Target, a DUF4177 domain-containing protein from Chitinophagaceae (possibly a single domain of it): MEFKVVPFTAQITRNDTSTTVAHQMQTIIDDNVNQGWEYIRMDSVETAIAADQGCFGIGAQPAFVTTYNVLVFKK

Starting nanobody (VHH): QVQLVESGGGLVQAGGSLRLSCAASGIIFIKFTMAWYRQDPGKQRALVARINIIGEAFYDDSVKGRFTISRDNAKNTVHLQMNSLKPEDTAVYYCNARNVVTREDYWGQGTQVTVSS

The two are predicted to dock like this:
């Protein structure tokens, strides 16, 4: 048994709706199912991003937390 | 309005390599599945490689391990690296863009690849 985890971020513009998001996700699921993968679920992963010290303090960025979504498949 | 422009075709000896490029304009590139097809005279276009919106690549069995599709979303380009070329790879290669919502296809004009023995 093998698992596959792929990142997914919907790519939309202001004129798009949740239907566009659904089509994008559906395309990725279909691509993997056609390769013999079984779709399990989407997970949201809280992710800590480390601070960036910059170059001699120039361009320094603070640490923060964000959420990444992944799709989980198995074969 | 939509334009797909292929480049990088030509004549190469068997065992050689070519890199095809396709530049897209008039579309929101990140919303499109991109692909390369090829066509022998008198035949229908056949899928060679496809790359989805998250960068997963899929290949016809005849080219697996020899060809690599990639996309550059910052430059709106898709590439096909063709290694270990064989005479049977000789064809016109077409860039394709498919809208994931409407499923409408757009096609380039094609670029000739000729592999001599």
């Amino acid at each position: 048994m093998e698992f596959k985890v792929v990142p997914f971020t919907a790519q939309i513009t202001r004129n798009d709706t949740s239907t566009t998001v659904a089509h994008q996700m559906q395309t990725i699921i279909d691509d993997n199912v056609n390769q013999g993968w079984e779709y399990i679920r989407m997970d949201s992963v809280e992710t800590a991003i480390a601070a960036d010290q910059g170059c001699f303090g120039i361009g320094a960025q603070p640490a923060f937390v964000t959420t990444y979504n992944v799709l989980v498949f198995k074969k | 309005q939509v334009q797909l422009v292929e480049s990088g075709g030509g004549l190469v000896q068997a065992g050689g390599s070519l890199r095809l490029s396709c530049a897209a304009s008039g579309i929101i590139f990140i919303k499109f599945t991109m692909a390369w097809y090829r066509q022998d005279p008198g035949k229908q276009r056949a899928l060679v490689a496809r790359i989805n919106i998250i960068g997963e690549a899929f290949y016809d069995d005849s080219v697996k391990g020899r060809f690599t599709i990639s996309r550059d979303n910052a430059k709106n380009t898709v590439h096909l690296q063709m290694n270990s070329l064989k005479p049977e790879d000789t064809a016109v290669y077409y860039c394709n863009a498919r809208n994931v919502v409407t499923r409408e296809d757009y096609w380039g004009q094609g670029t000739q690849v000729t592999v001599s023995s």

The site on the target combines a helical face (Thr19, Thr20, His23, Gln24, Thr27, Ile28, Asp31, Asn32, Gln35), strand residues (Lys4, Val6, Pro7) and loop residues (Phe8, Gln11, Thr13, Asp16). Numbering runs sequentially along each chain, with no antibody scheme, and mutations are always in the binder. Nothing here is measured: the structures are computed, and each effect on binding is a model's judgement of the interface.

## Variant 1: Ile30Phe and Phe58Arg

The binder's Ile30, in CDR1, rests against the target's Gln11, while its Phe58, in CDR2, lies on the target's Asp31 and Gln35. Changing both brings a large predicted loss. The complex cannot be placed reliably, and this pairing does not show which mutation is responsible.

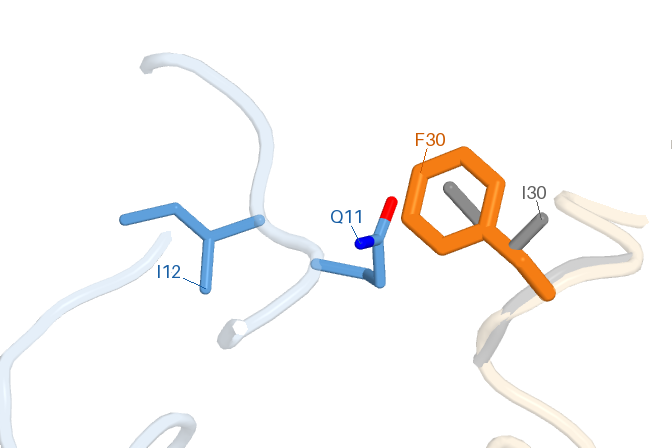
Ile30Phe near target Gln11 and Ile12, overlaid on the earlier pose, with the old side chain gray, the new orange and target residues blue. Throughout, dashed lines are the polar contacts of just the one model drawn; some don't hold up in repeat predictions, and the text doesn't count them.

## Variant 2: Phe58Arg

Here only the ring lying on the target's Asp31 and Gln35 is replaced. The predicted loss is again large, with no dependable pose. Arginine could in principle pair with Asp31, but it would add positive charge near the binder's Arg50 and probably makes a poor substitute for flat packing. This mutation suffices to explain variant 1, leaving Phe30's effect unknown.

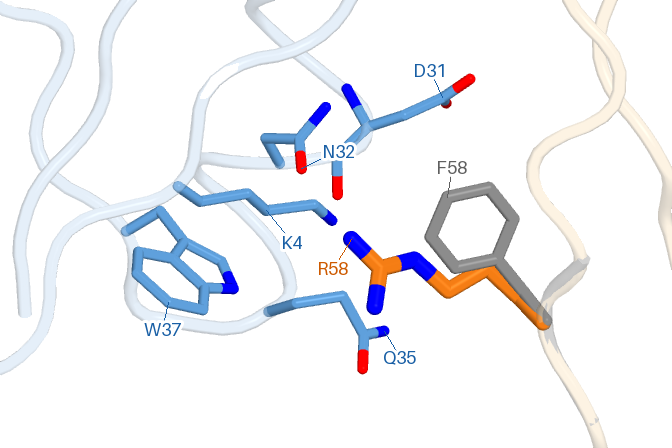
Phe58Arg overlaid on the earlier pose, near target Asp31, Asn32 and Gln35.

## Variant 3: Phe58Trp

A larger aromatic takes phenylalanine's place against the target's Asp31 and Gln35. The result is a predicted loss. Trp58 touches the same residues, so the contacts offer no explanation; the bigger ring may simply fit less well.

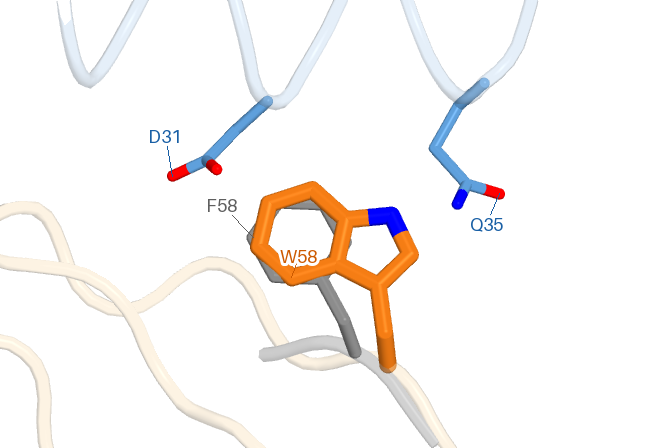
Phe58Trp with target Asp31 and Gln35.

## Variant 4: Val101Phe

In CDR3, the binder's Val101 sits against the target's Thr20 and His23. Phenylalanine there produces a large predicted loss. No trustworthy pose emerges, perhaps because a rigid, bulky ring cannot be accommodated so close to the helix.

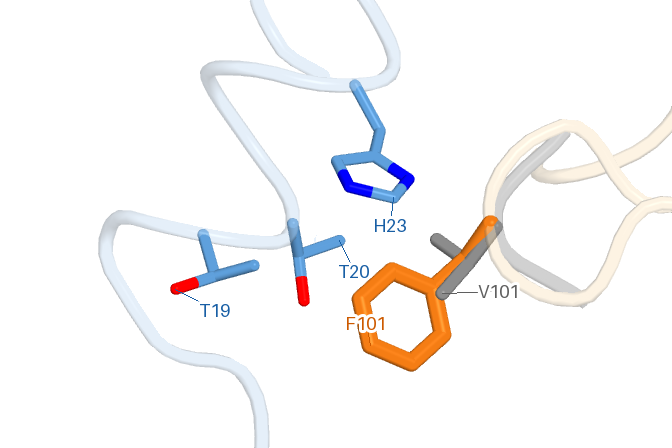
Val101Phe with target Thr19, Thr20 and His23.

## Variant 5: Phe58Ile

This mutation trades the ring on the target's Asp31 and Gln35 for a branched aliphatic chain. It comes out as a predicted loss. Ile58 keeps both partners, and the binder's Val100 even picks up the target's Thr27. Taken together, the substitutions at 58 suggest that phenylalanine's size and flat shape matter beyond its hydrophobicity.

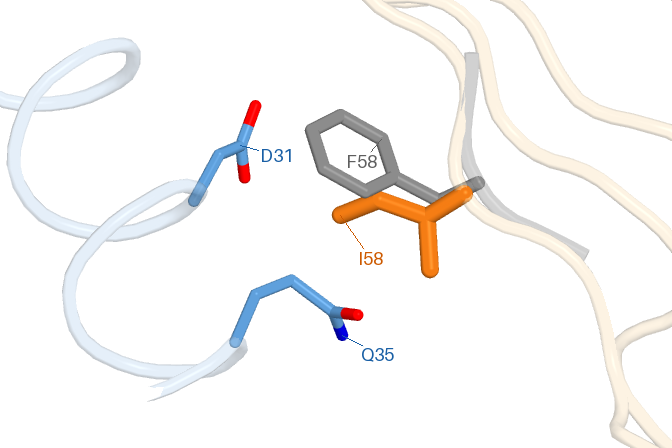
Phe58Ile with target Asp31 and Gln35.

## Variant 6: Arg50Pro

The binder's Arg50, in CDR2, forms a salt bridge with the target's Asp31. A large predicted loss follows its replacement, and the pose becomes uncertain. Proline removes the charge and also constrains the backbone, so either a missing bridge or a distorted strand could be the cause.

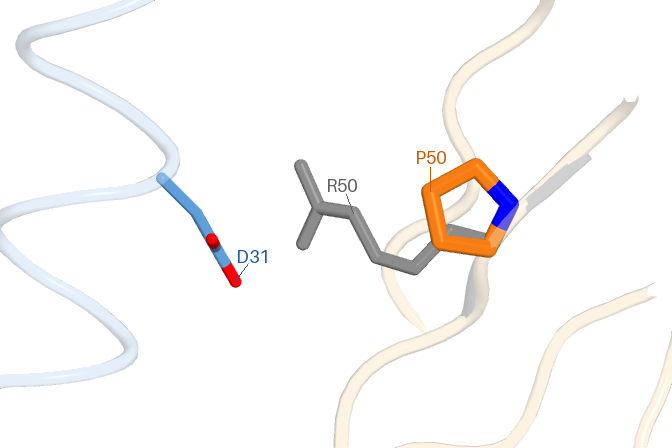
Arg50Pro overlaid on the earlier pose, with target Asp31.

## Variant 7: Asn52Arg and Glu56Ser

In CDR2, Asn52 hydrogen-bonds to the target's Asp31, and Glu56 pairs with the target's Lys4 while hydrogen-bonding to its Asn32. Together the mutations give a large predicted loss, without a reliable pose. Arginine may be too long for asparagine's place, and serine is short and uncharged, but their effects cannot be separated.

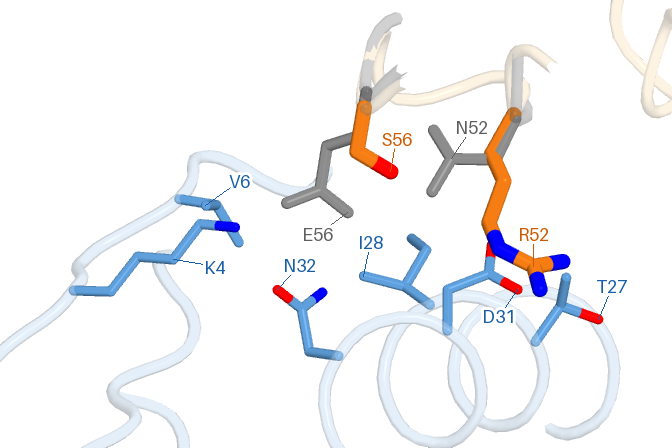
Asn52Arg and Glu56Ser overlaid on the earlier pose, near target Lys4, Asp31 and Asn32.

## Variant 8: Ile30Met

The isoleucine resting on the target's Gln11 becomes a longer, more flexible methionine. Predicted binding is essentially unchanged. Met30 meets the same glutamine, and its extra reach apparently adds nothing. The starting design remains the running best.

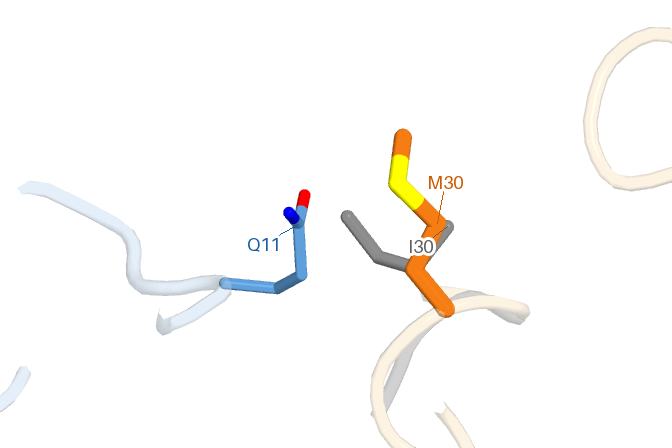
Ile30Met with target Gln11.

## Variant 9: Ile30Val

The same isoleucine beside the target's Gln11 is shortened by a methyl group. This yields a predicted gain and becomes the running best. Val30 still touches Gln11, so the contacts do not account for the improvement; a compact side chain may settle more easily against this loop.

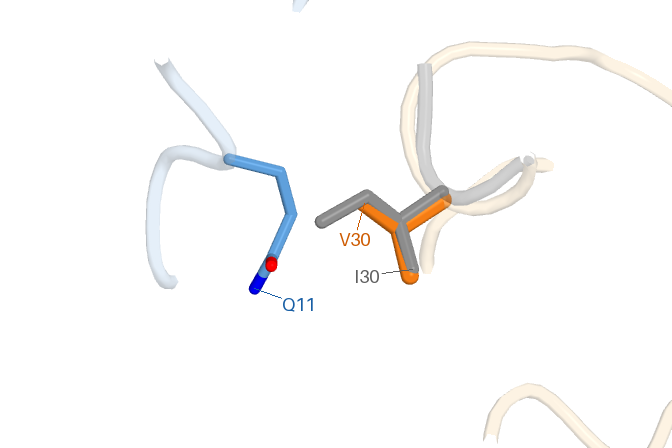
Ile30Val with target Gln11.

## Variant 10: Ile53Val

The binder's Ile53, in CDR2, spans the target's Gln24 and Ile28. Trimming it causes a large predicted loss. Val53 retains Ile28 but no longer reaches Gln24, and the binder's Lys31 loses a hydrogen bond to the target's Thr13. Isoleucine's extra carbon probably fills useful space along the helix.

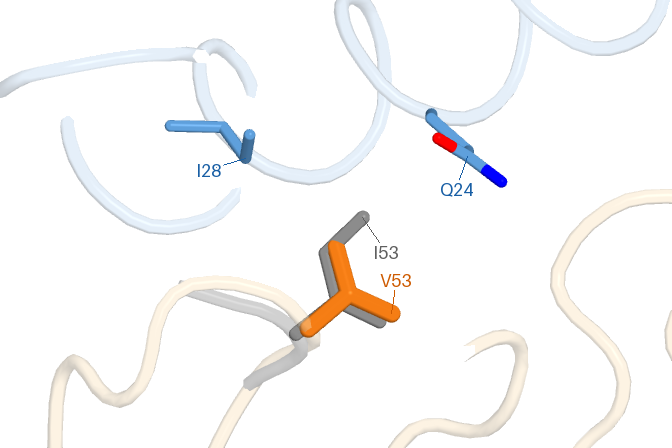
Ile53Val with target Gln24 and Ile28.

## Variant 11: Ile28Met and Val100Ile

The binder's own Ile28, in CDR1, only grazes the target's Thr13, and its Val100, in CDR3, leans on the target's Gln24. The pair amounts to a predicted loss. Met28 now packs against Thr13 and Ile100 stays on Gln24, while the binder's Lys31 gives up its bond to Thr13. Methionine might displace that lysine, though neither mutation is tested alone.

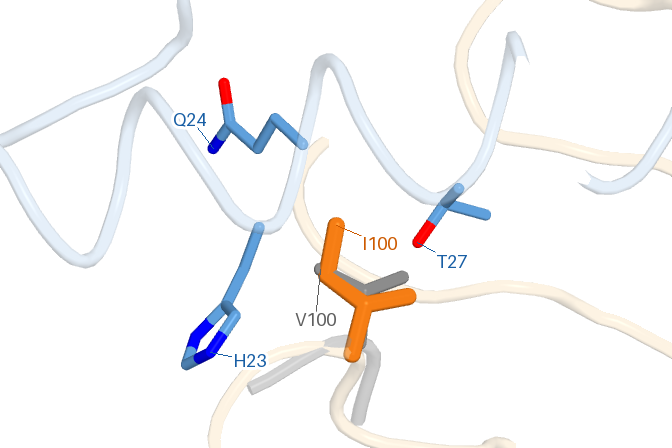
Val100Ile with target His23, Gln24 and Thr27.

## Variant 12: Ile54Val and Val101Asp

The binder's Ile54, in CDR2, contacts the target's Val6 and Ile28, while Val101 lies against the target's Thr20 and His23. The combination earns a predicted gain, and both mutations join Val30 in the running best.

Val54 keeps its partners and adds the target's Phe8, and the binder's Glu56 now touches Val6. Asp101 hydrogen-bonds to Thr20 and His23, with a backbone hydrogen bond to His23 as well. Closer nonpolar fit and new polar bonds plausibly outweigh Asp101's proximity to the like-charged target Asp16, though the credit cannot be divided. The bond from the binder's Lys31 to the target's Thr13 disappears here too, so it seems dispensable.

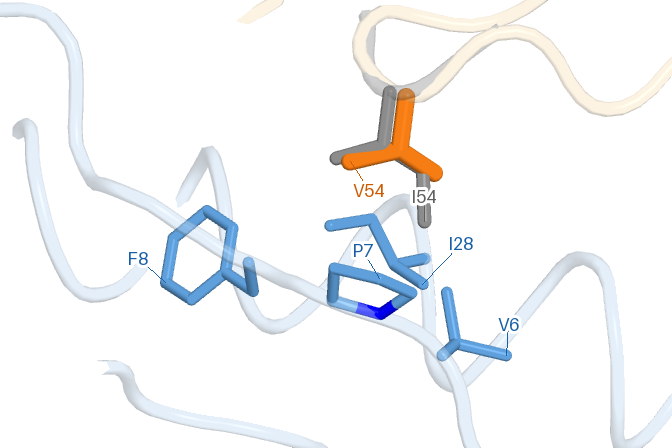
Ile54Val with target Val6, Pro7, Phe8 and Ile28.

## Variant 13: Lys31Arg and Ile53Ser

The binder's Lys31, in CDR1, touches the target's Gln11 and forms a salt bridge with its Asp16; Ile53 now covers the target's Gln24, Thr27 and Ile28. Mutating both leads to a large predicted loss.

Arg31 preserves the bridge and bonds to Gln11's backbone, but Ser53 makes only marginal contact with Ile28. The binder's Asn52 gains contact with that isoleucine, Val54 loses Phe8, and Asp101 parts from Asp16 and loses its bond to Thr20. Given variant 10, the shrunken side chain at 53 is the likelier cause, although arginine may contribute.

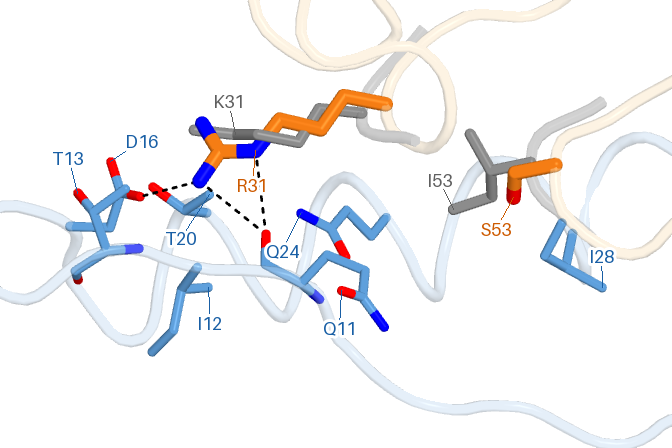
Lys31Arg and Ile53Ser with target Gln11, Asp16, Gln24 and Ile28.

## Variant 14: Asn52Asp

Asparagine, hydrogen-bonded to the target's Asp31, gives way to an acid of nearly the same shape. The predicted loss is large, and no convincing pose is found. The likely reason is that a hydrogen-bond donor has become a negative charge facing another carboxylate.

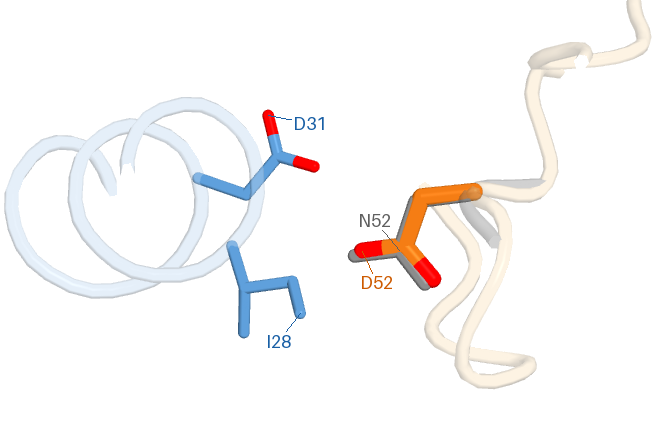
Asn52Asp overlaid on the earlier pose, with target Ile28 and Asp31.

## Variant 15: Val54Ile and Asp101Leu

The binder's Val54 nestles among the target's Val6, Phe8 and Ile28, and Asp101 bonds to the target's Thr20 and His23. Restoring isoleucine and introducing leucine results in a predicted loss.

Ile54 loses Phe8, Glu56 leaves Val6, and Leu101 packs against the target's Thr19 and His23 without hydrogen bonds. The binder's Lys31 regains its bond to Thr13 and Val100 reaches His23, apparently without compensating. This supports the Val54 and Asp101 pairing but isolates neither member.

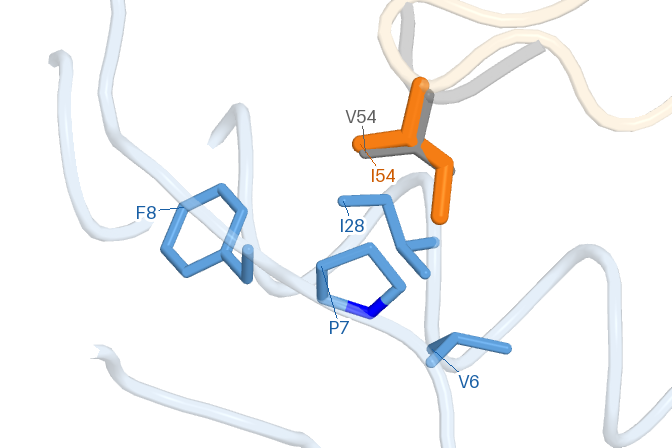
Val54Ile with target Val6, Pro7, Phe8 and Ile28.

## Variant 16: Ile53Trp and Glu56Gln

The binder's Ile53 covers the target's Gln24, Thr27 and Ile28, while Glu56 engages the target's Lys4, Val6 and Asn32. These mutations add up to a predicted loss.

Trp53 drops Thr27 but extends to the target's Phe8, Thr9 and Gln11, and the binder's Asn52 gains the target's Ile28. Val54, however, loses Val6 and Phe8. Gln56 keeps Val6 and Asn32 but forfeits the salt bridge to Lys4. Crowding by tryptophan, the missing charge or both could be responsible.

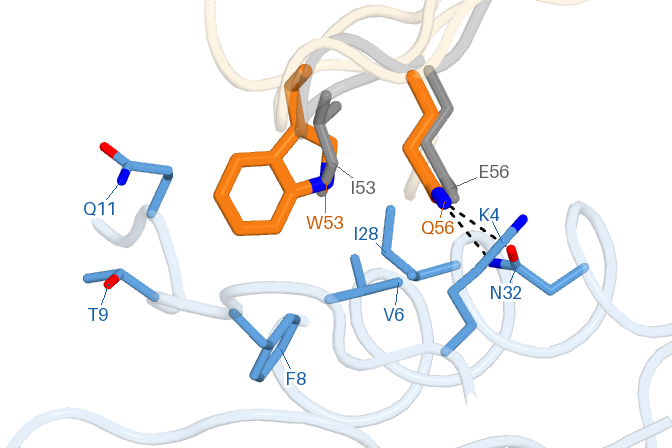
Ile53Trp and Glu56Gln with target Lys4, Val6, Phe8, Gln11, Ile28 and Asn32.

## The overall best

Variant 12 is the overall best, carrying Ile30Val, Ile54Val and Val101Asp. It represents a large predicted gain over the start, with moderate confidence in the modelled interface.

Final sequence: QVQLVESGGGLVQAGGSLRLSCAASGIIFVKFTMAWYRQDPGKQRALVARINIVGEAFYDDSVKGRFTISRDNAKNTVHLQMNSLKPEDTAVYYCNARNVDTREDYWGQGTQVTVSS

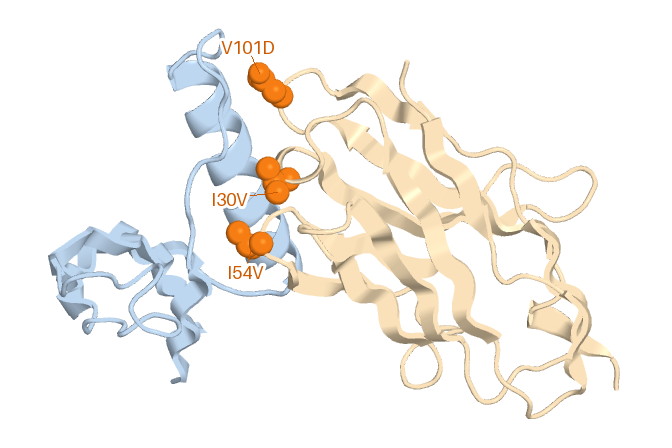
The final complex, with the target pale blue, the binder pale orange and side chains that differ from the start as orange spheres.

## What this target wants

The predictions favor an interface carried by CDR2. The target's Asp31 is best met by the binder's positive Arg50 and neutral donor Asn52, with Phe58 lying across Asp31 and Gln35. Ile53 and Val54 supply closely sized nonpolar packing around the target's Ile28, and an acid at binder position 56 complements the target's Lys4, although that position is never varied alone.

On either side, the predictions favor a compact Val30 against the target's Gln11 and retain a positive residue at binder position 31 opposite Asp16. In CDR3, Val100 stays on the target's Gln24 and Thr27, and a small hydrogen-bonding Asp101 suits Thr20 and His23, at least alongside Val54.

They disfavor proline at binder position 50, an acid at 52, a shorter side chain at 53, arginine, tryptophan or isoleucine at 58, and phenylalanine at 101. Added bulk never brings a predicted gain in these variants, even when it reaches more of the target.